# Nanobody mutations against a Planctomycetota 8-oxo-dGTP diphosphatase

The target is 8-oxo-dGTP diphosphatase from a Planctomycetota bacterium.

Target sequence: MSVIAVAVVVRHGCVLVGRRAENAPEAAGLDEFPGGKVEAGEAPASAAARECLEESGIAVRIDGLLHRASSVATHGPLEILFFAASALDDREEPLVPFAWIPITELAGRCFPPANARVVELLAQGRS

Starting nanobody, numbered sequentially along the chain: EVQLVESGGGVVQPGGSLRLSCVASRIDISSTIMAWYRQTPGNQRDWLATIGSNGRTRYADSVKGRFTVSRDNAKNTVYLQMNSLRPEDTALYYCRDGVTGYWGQGTLVTVSS

Predicted structure:
């Protein structure tokens, strides 16, 4: 079983989004929020902040669990925990491929299916 | 205000080793994540290594097996041990904490034959 922790970082009407590499093994070329596997002995919220720092260079405070997505696959359960997060220094620019994307522009972007509810919540202003 | 001061950079031959230090003030490094990055001219900073509050470490593929991140909580210091250095490791090296948006001054590592 794997637990994936994701940081949904909102700043001034924008959200932190990156584009997966075209040669990625899964979801190539799709947009994603920063995140990754929760390591053994690591709290999921801590993993979301760590992955956000590593992948995007943005230090964040985790504000709480926003959404949980589950999958039942033949090789075991997969769980994705989406955490609402705030940038600690809102003047900082993220590392490529991450960028601050206006929430109003999310409808024109392609996210993996597991992210759909979060994209809807952001678009509705219910974060 | 949190301050991070990197040191230990210098000139070294290919295949050599260096140990970088990052001394923190006004933050307890044992309770936060700490990370190392490097930057070459004309490029963005690249993530290299992270040490979590639980002591677990992670590494970018480009440095895995050659670099080791560690910390000394009594000295409030994070280290990056760099072995088997290559000319492409020439860069300005930075440490970062998971609490503030600070980048330190960095410490320059030059690997040249």
């Amino acid at each position: 079983m794997s637990v994936i922790a994701v940081a949904v970082v909102v700043r001034h009407g924008c959200v932190l989004v990156g584009r997966r590499a075209e040669n990625a093994p899964e979801a190539a070329g799709l947009d994603e929020f920063p995140g990754g596997k929760v390591e053994a002995g690591e709290a999921p919220a801590s993993a979301a902040a760590r992955e956000c720092l590593e992948e995007s260079g943005i230090a964040v405070r985790i504000d709480g669990l926003l959404h949980r997505a589950s999958s039942v696959a033949t090789h075991g359960p997969l769980e994705i925990l989406f955490f609402a997060a705030s940038a600690l220094d809102d003047r900082e620019e993220p590392l490529v491929p991450f960028a601050w994307i206006p929430i109003t522009e999310l409808a024109g972007r392609c996210f993996p299916p597991a992210n759909a509810r979060v994209v809807e919540l952001l678009a509705q202003g219910r974060s | 205000e949190v301050q991070l001061v990197e040191s230990g950079g210098g000139v070294v031959q290919p295949g050599g080793s260096l140990r970088l230090s990052c001394v923190a003030s006004r933050i307890d490094i044992s309770s936060t994540i700490m990370a190392w990055y490097r930057q070459t001219p004309g490029n963005q900073r690249d993530w290299l290594a992270t040490i979590g509050s639980n002591g677990r470490t992670r590494y970018a593929d480009s440095v895995k097996g050659r670099f080791t991140v560690s910390r000394d909580n009594a000295k409030n210091t994070v280290y990056l041990q760099m072995n088997s250095l290559r000319p492409e490791d020439t860069a300005l090296y930075y440490c970062r904490d998971g609490v503030t948006g600070y980048w330190g001054q960095g410490t320059l590592v030059t690997v040249s034959s």

All structures here are computed rather than measured, so every effect on binding is a prediction.

## R58N+V99L

In the binder's CDR2, Arg58 forms salt bridges with target Glu39, Glu51 and Glu54 and lies against the like-charged target Arg50. Val99, in CDR3, grazes target Leu88. The predicted effect of R58N+V99L on binding is negative, and the starting design remains the parent. The candidate has no reliable pose. Asparagine's short reach is a plausible cause, although Leu99 may contribute.

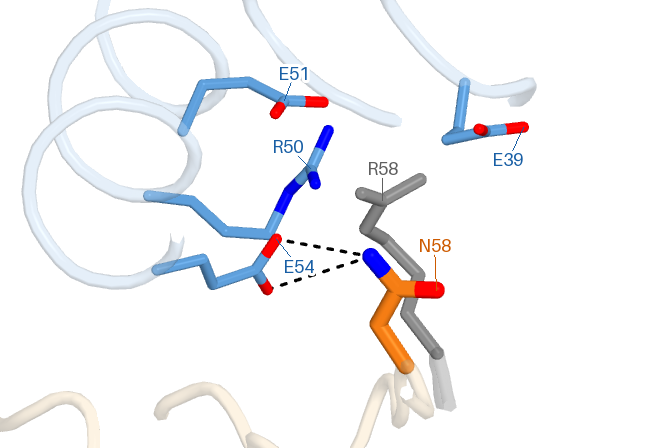
R58N near target Glu39, Arg50, Glu51 and Glu54, with the old side chain gray, the new one orange and target residues blue. The close-ups each come from a single predicted structure, whose polar contacts are dashed; the text follows the consensus of the predictions, so the two can differ.

## R96Q

Binder Arg96, in CDR3, rests against target Leu53, hydrogen-bonds to the Gly57 backbone and forms a salt bridge with Glu92. Relative to the parent, R96Q greatly weakens the predicted association and is discarded. No dependable pose emerges. Glutamine can donate hydrogen bonds, but it is shorter and neutral, which suggests that arginine's reach or charge matters here.

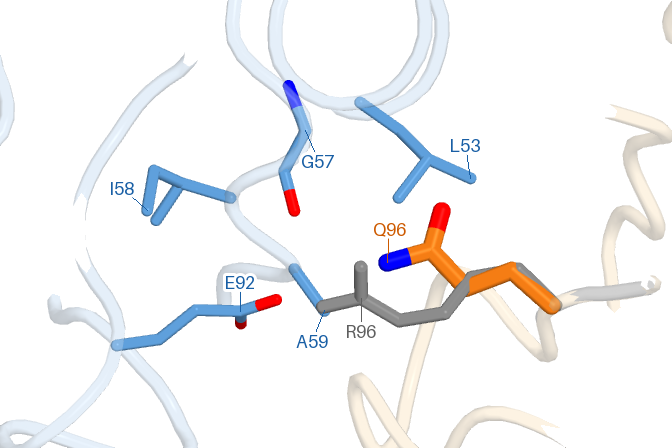
R96Q overlaid on the parent's pose, near target Leu53, Gly57 and Glu92.

## N54S+G98E

Binder Asn54 (CDR2) brushes target Gly41, while Gly98 (CDR3) lightly contacts target Leu53, Ala59 and Leu88. N54S+G98E yields a much looser predicted binder, and the parent stays. The pose is uncertain. Glutamate may add unwelcome bulk and charge beside a nonpolar patch, but its effect cannot be separated from that of Ser54.

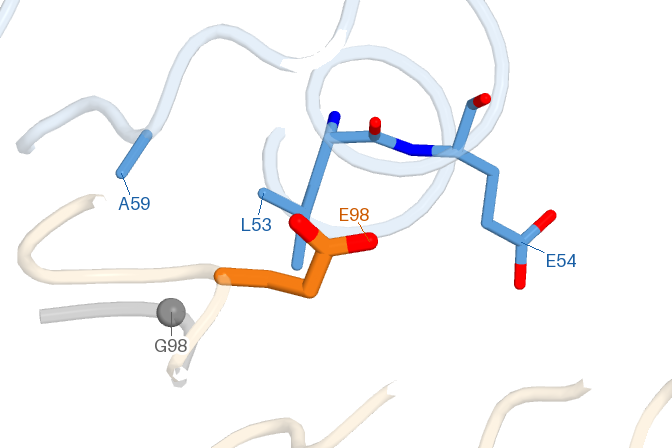
G98E overlaid on the parent's pose, near target Leu53, Glu54 and Ala59.

## N54Y+T100Y

Binder Asn54 sits at the edge of target Gly41, and Thr100, in CDR3, has marginal contact with target Ala59. The computed effect of N54Y+T100Y is strongly negative, so neither mutation is kept. The model cannot place this candidate with confidence. Either aromatic ring might crowd the target or disturb its own loop.

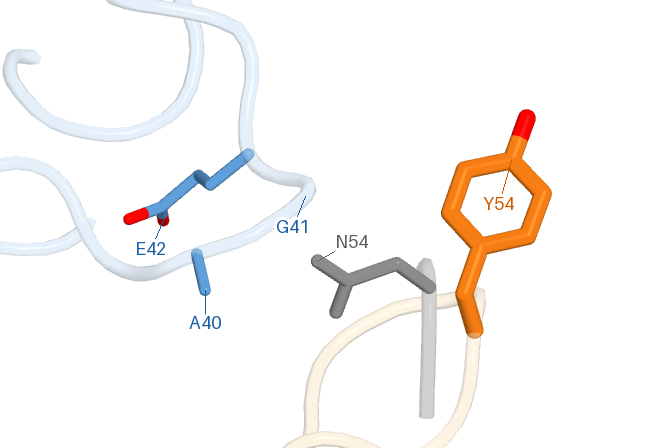
N54Y overlaid on the parent's pose, near target Ala40, Gly41 and Glu42.

## R58A

This mutation alone replaces binder Arg58, the partner of target Glu39, Arg50, Glu51 and Glu54. R58A weakens the predicted association, and the parent is unchanged. The pose is again unresolved. The arginine evidently contributes, but alanine removes both charge and bulk, leaving open which matters more.

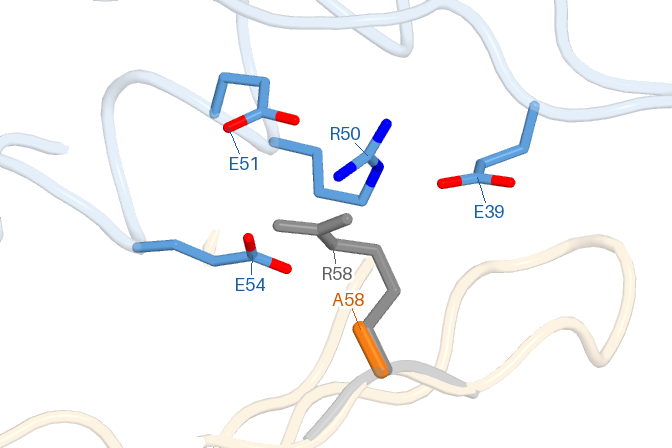
R58A overlaid on the parent's pose, near target Glu39, Arg50, Glu51 and Glu54.

## T32N+R56L

Binder Thr32, in CDR1, has no persistent target contact, and Arg56, in CDR2, hydrogen-bonds to the backbone of target Ala40. T32N+R56L yields a tighter predicted binder and becomes the parent. Leu56 lies against target Glu39 and Glu42, Asn32 stays off the interface, and binder Ile33 loses contact with target Leu53. Leucine may suit the nonpolar stems of the glutamates, though an indirect benefit from Asn32 remains possible.

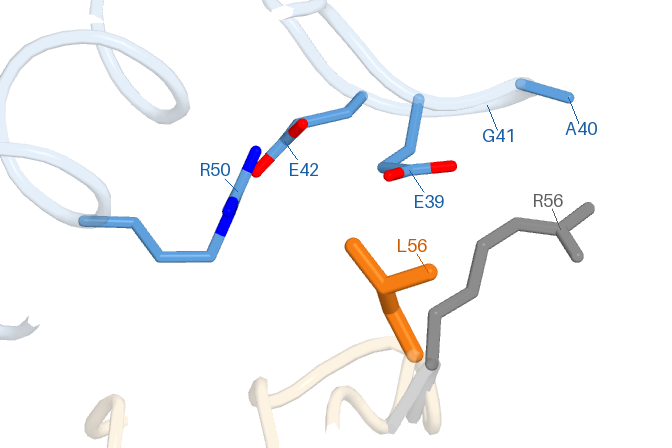
R56L near target Glu39, Ala40, Gly41 and Glu42.

## V99S+G101A

In the binder's CDR3, Val99 skims target Leu88 and Gly101 skims target Ala59. The predicted effect of V99S+G101A is positive, and both mutations are carried forward. Ser99 remains in light contact with Leu88, while Ala101 now rests against target Asp89. The added methyl group may fill a small gap or steady the loop, but the gain belongs to the pair.

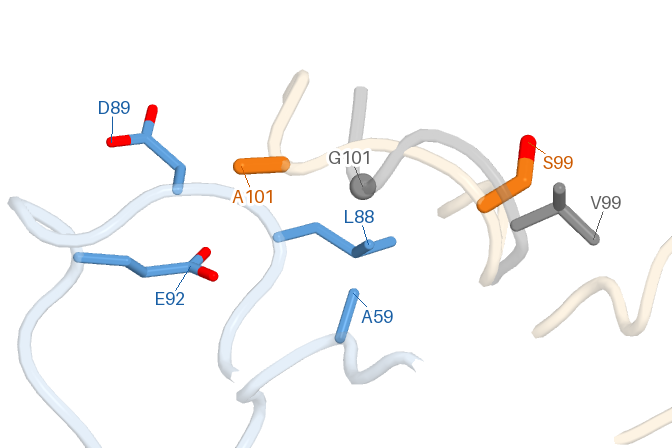
V99S+G101A near target Ala59, Leu88, Asp89 and Glu92.

## R58W+T100A

Binder Arg58 lies along target Glu39 and Arg50, with salt bridges to Glu39, Glu51 and Glu54. Binder Thr100 grazes target Ala59 and Leu88. R58W+T100A leaves the predicted association about the same, and the parent is retained.

Trp58 covers target Glu39, Glu42 and Arg50, and Ala100 brushes only Leu88. Binder Leu56 loses its glutamate contacts, and Ala101 trades target Asp89 for Leu88. A broad ring, which also avoids charge repulsion with Arg50, may compensate for the missing salt bridges.

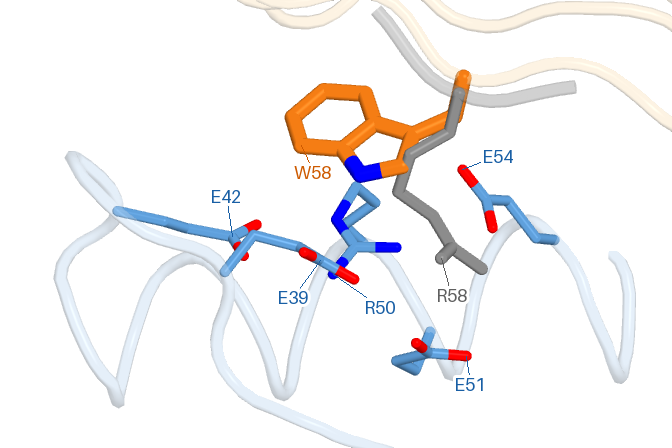
R58W near target Glu39, Glu42, Arg50, Glu51 and Glu54.

## I33V+A101Y

Binder Ile33, in CDR1, contacts target Arg50, and Ala101 contacts target Asp89. I33V+A101Y yields a far looser predicted binder and is set aside. It has no well-defined pose. Valine removes just one carbon, whereas tyrosine adds a whole ring, so crowding near Asp89 is the likelier, though unproven, cause.

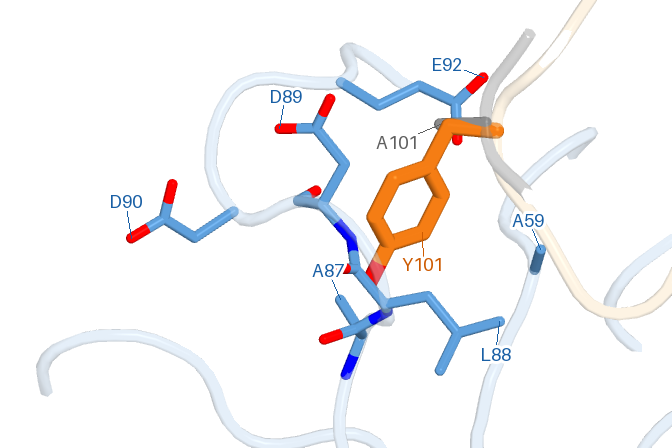
A101Y overlaid on the parent's pose, near target Leu88, Asp89 and Glu92.

## L56R+R58N

Binder Leu56 leans on target Glu39 and Glu42, next to binder Arg58 and its contacts with Glu39, Arg50, Glu51 and Glu54. The modeled effect of L56R+R58N on binding is strongly negative, and the parent stands.

Arg56 contacts target Glu39 and Ala40, bridging to the former and hydrogen-bonding to the latter's backbone. Asn58 only hydrogen-bonds to Glu39, and binder Asn54 loses a hydrogen bond to the target's Gly41 backbone. A salt bridge from position 56 apparently cannot replace what is lost, including the reach of position 58 to the target helix carrying Arg50.

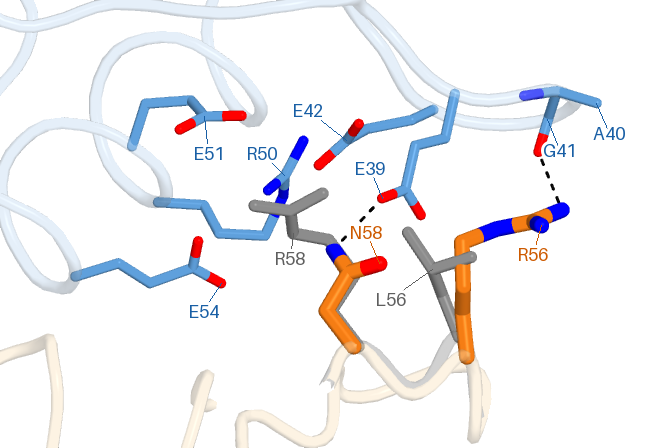
L56R+R58N near target Glu39, Ala40, Arg50, Glu51 and Glu54.

## G98Y+T100S

Binder Gly98 lightly touches target Leu53, Ala59 and Leu88, and Thr100 grazes the latter two. G98Y+T100S sharply weakens the predicted association and is not adopted. The pose is unreliable. Since a candidate with Ala100 holds level, Tyr98 is the stronger suspect. As with Glu98, the site may lack room or need glycine's backbone flexibility.

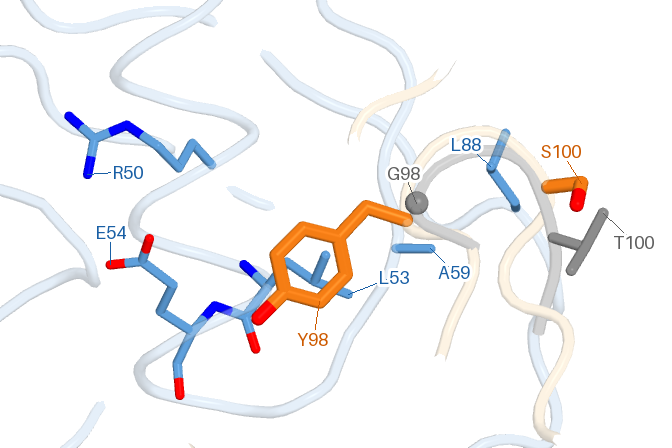
G98Y+T100S overlaid on the parent's pose, near target Leu53, Ala59 and Leu88.

## T50K

Binder Thr50, in CDR2, sits against target Arg50 and Glu54 and hydrogen-bonds to Glu54. T50K yields a much looser predicted binder, so threonine stays. No convincing pose is found. Although lysine could pair with a glutamate, it is probably too long for this site and may bring its charge close to target Arg50.

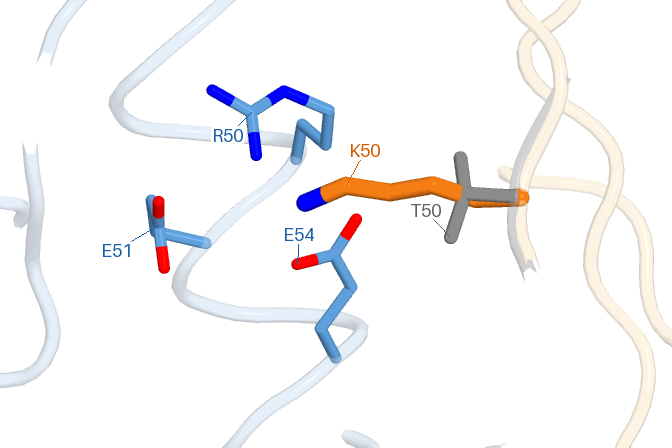
T50K overlaid on the parent's pose, near target Arg50, Glu51 and Glu54.

## I33V+R58H

Binder Ile33 and Arg58 both contact target Arg50, and Arg58 also pairs with Glu39, Glu51 and Glu54. The predicted effect of I33V+R58H is roughly neutral, and the parent is kept.

Val33 only brushes target Arg50 and Leu53. His58 lies against target Glu39 and Arg50 and hydrogen-bonds to Arg50, while binder Leu56 loses Glu39. Like tryptophan, histidine suggests that spanning Glu39 and Arg50 can substitute for salt bridges. The tolerance of Val33 here also points to Tyr101 as the liability in I33V+A101Y.

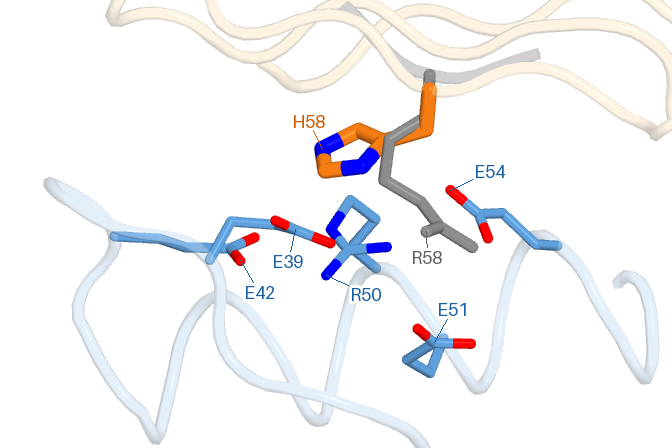
R58H near target Glu39, Arg50, Glu51 and Glu54.

## R96K+A101V

Binder Arg96 engages target Leu53, the Gly57 backbone and Glu92, while Ala101 meets target Asp89. Relative to the parent, R96K+A101V greatly weakens the computed association and is dropped. Its pose cannot be established. Lysine keeps the charge but lacks the branched guanidinium group that may let arginine serve Gly57 and Glu92 together. Valine could also crowd Asp89, so the cause is ambiguous.

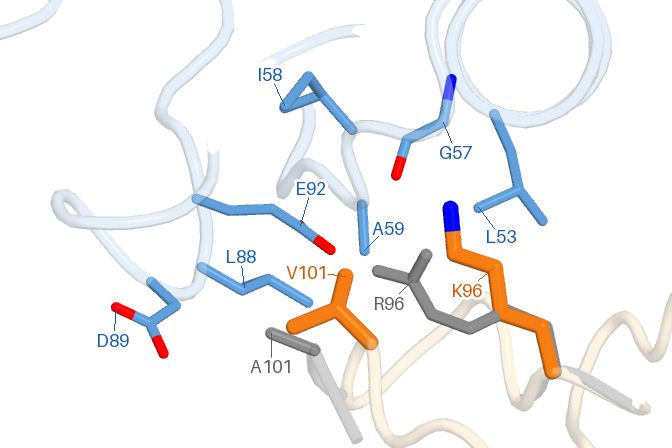
R96K+A101V overlaid on the parent's pose, near target Leu53, Gly57, Asp89 and Glu92.

## S53P

Binder Ser53, in CDR2, makes no lasting contact with the target. S53P yields a tighter predicted binder and becomes the parent. Pro53 also stays clear of the target, so contacts do not explain the gain. Proline may hold the loop in a shape that suits the neighboring interface residues.

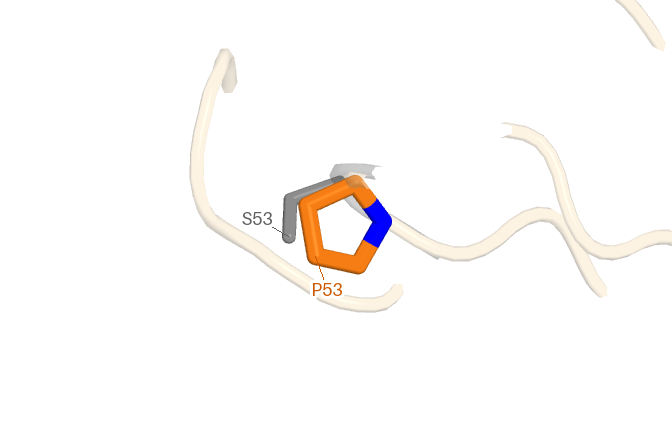
S53P, with no target residue close enough to be drawn.

## S99W

Binder Ser99 has only glancing contact with target Leu88. The predicted effect of S99W on binding is strongly negative, and serine is retained. Trp99 likewise just grazes Leu88, leaving the loss unexplained by contacts. The large ring may disturb the conformation of CDR3.

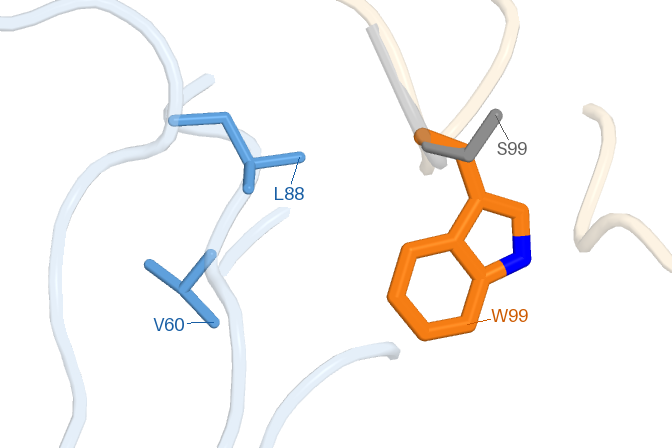
S99W near target Val60 and Leu88.

## Final design and target preferences

The best design carries T32N+S53P+R56L+V99S+G101A. It is predicted to bind far better than the starting nanobody, and its interface is modeled with confidence.

Final sequence: EVQLVESGGGVVQPGGSLRLSCVASRIDISSNIMAWYRQTPGNQRDWLATIGPNGLTRYADSVKGRFTVSRDNAKNTVYLQMNSLRPEDTALYYCRDGSTAYWGQGTLVTVSS

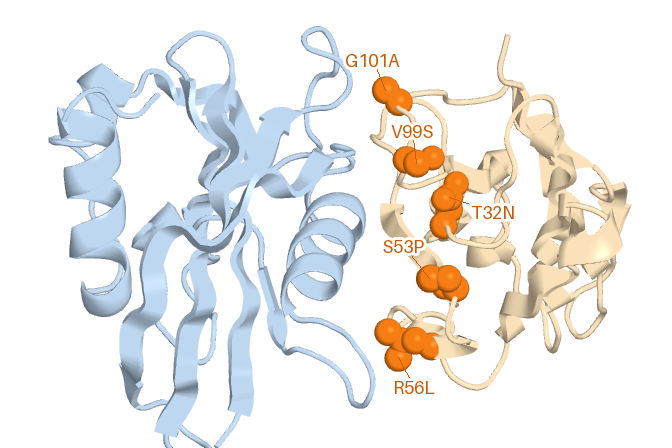
The final complex, with the target pale blue, the binder pale orange and side chains that differ from the start shown as orange spheres.

The predictions favor arginine at binder position 96, reaching target Leu53, Gly57 and Glu92, and a compact threonine at 50, hydrogen-bonded to target Glu54. Position 58 favors a side chain that spans target Glu39 and Arg50: arginine serves, and tryptophan and histidine hold level in paired mutations. Leu56 against target Glu39 and Glu42, and small residues at 99 and 101 near target Leu88 and Asp89, are favored as parts of pairs. Pro53 helps without direct contact.

Binder Ile33 rests on target Arg50, and Asn54 hydrogen-bonds to the target's Gly41 backbone. The framework supplies further contacts, untested by mutation: Tyr37 to the backbone of target Leu53, Gln44 to Leu95 and Val96, Trp47 to Glu54, and Trp103 to Glu92.

The predictions disfavor glutamine at binder position 96, lysine at 50, short side chains at 58 and tryptophan at 99. Less certainly, because these mutations come only in pairs, they also argue against replacing Asn54 or Gly98, placing lysine at 96, or enlarging residues 100 and 101 beyond threonine and alanine.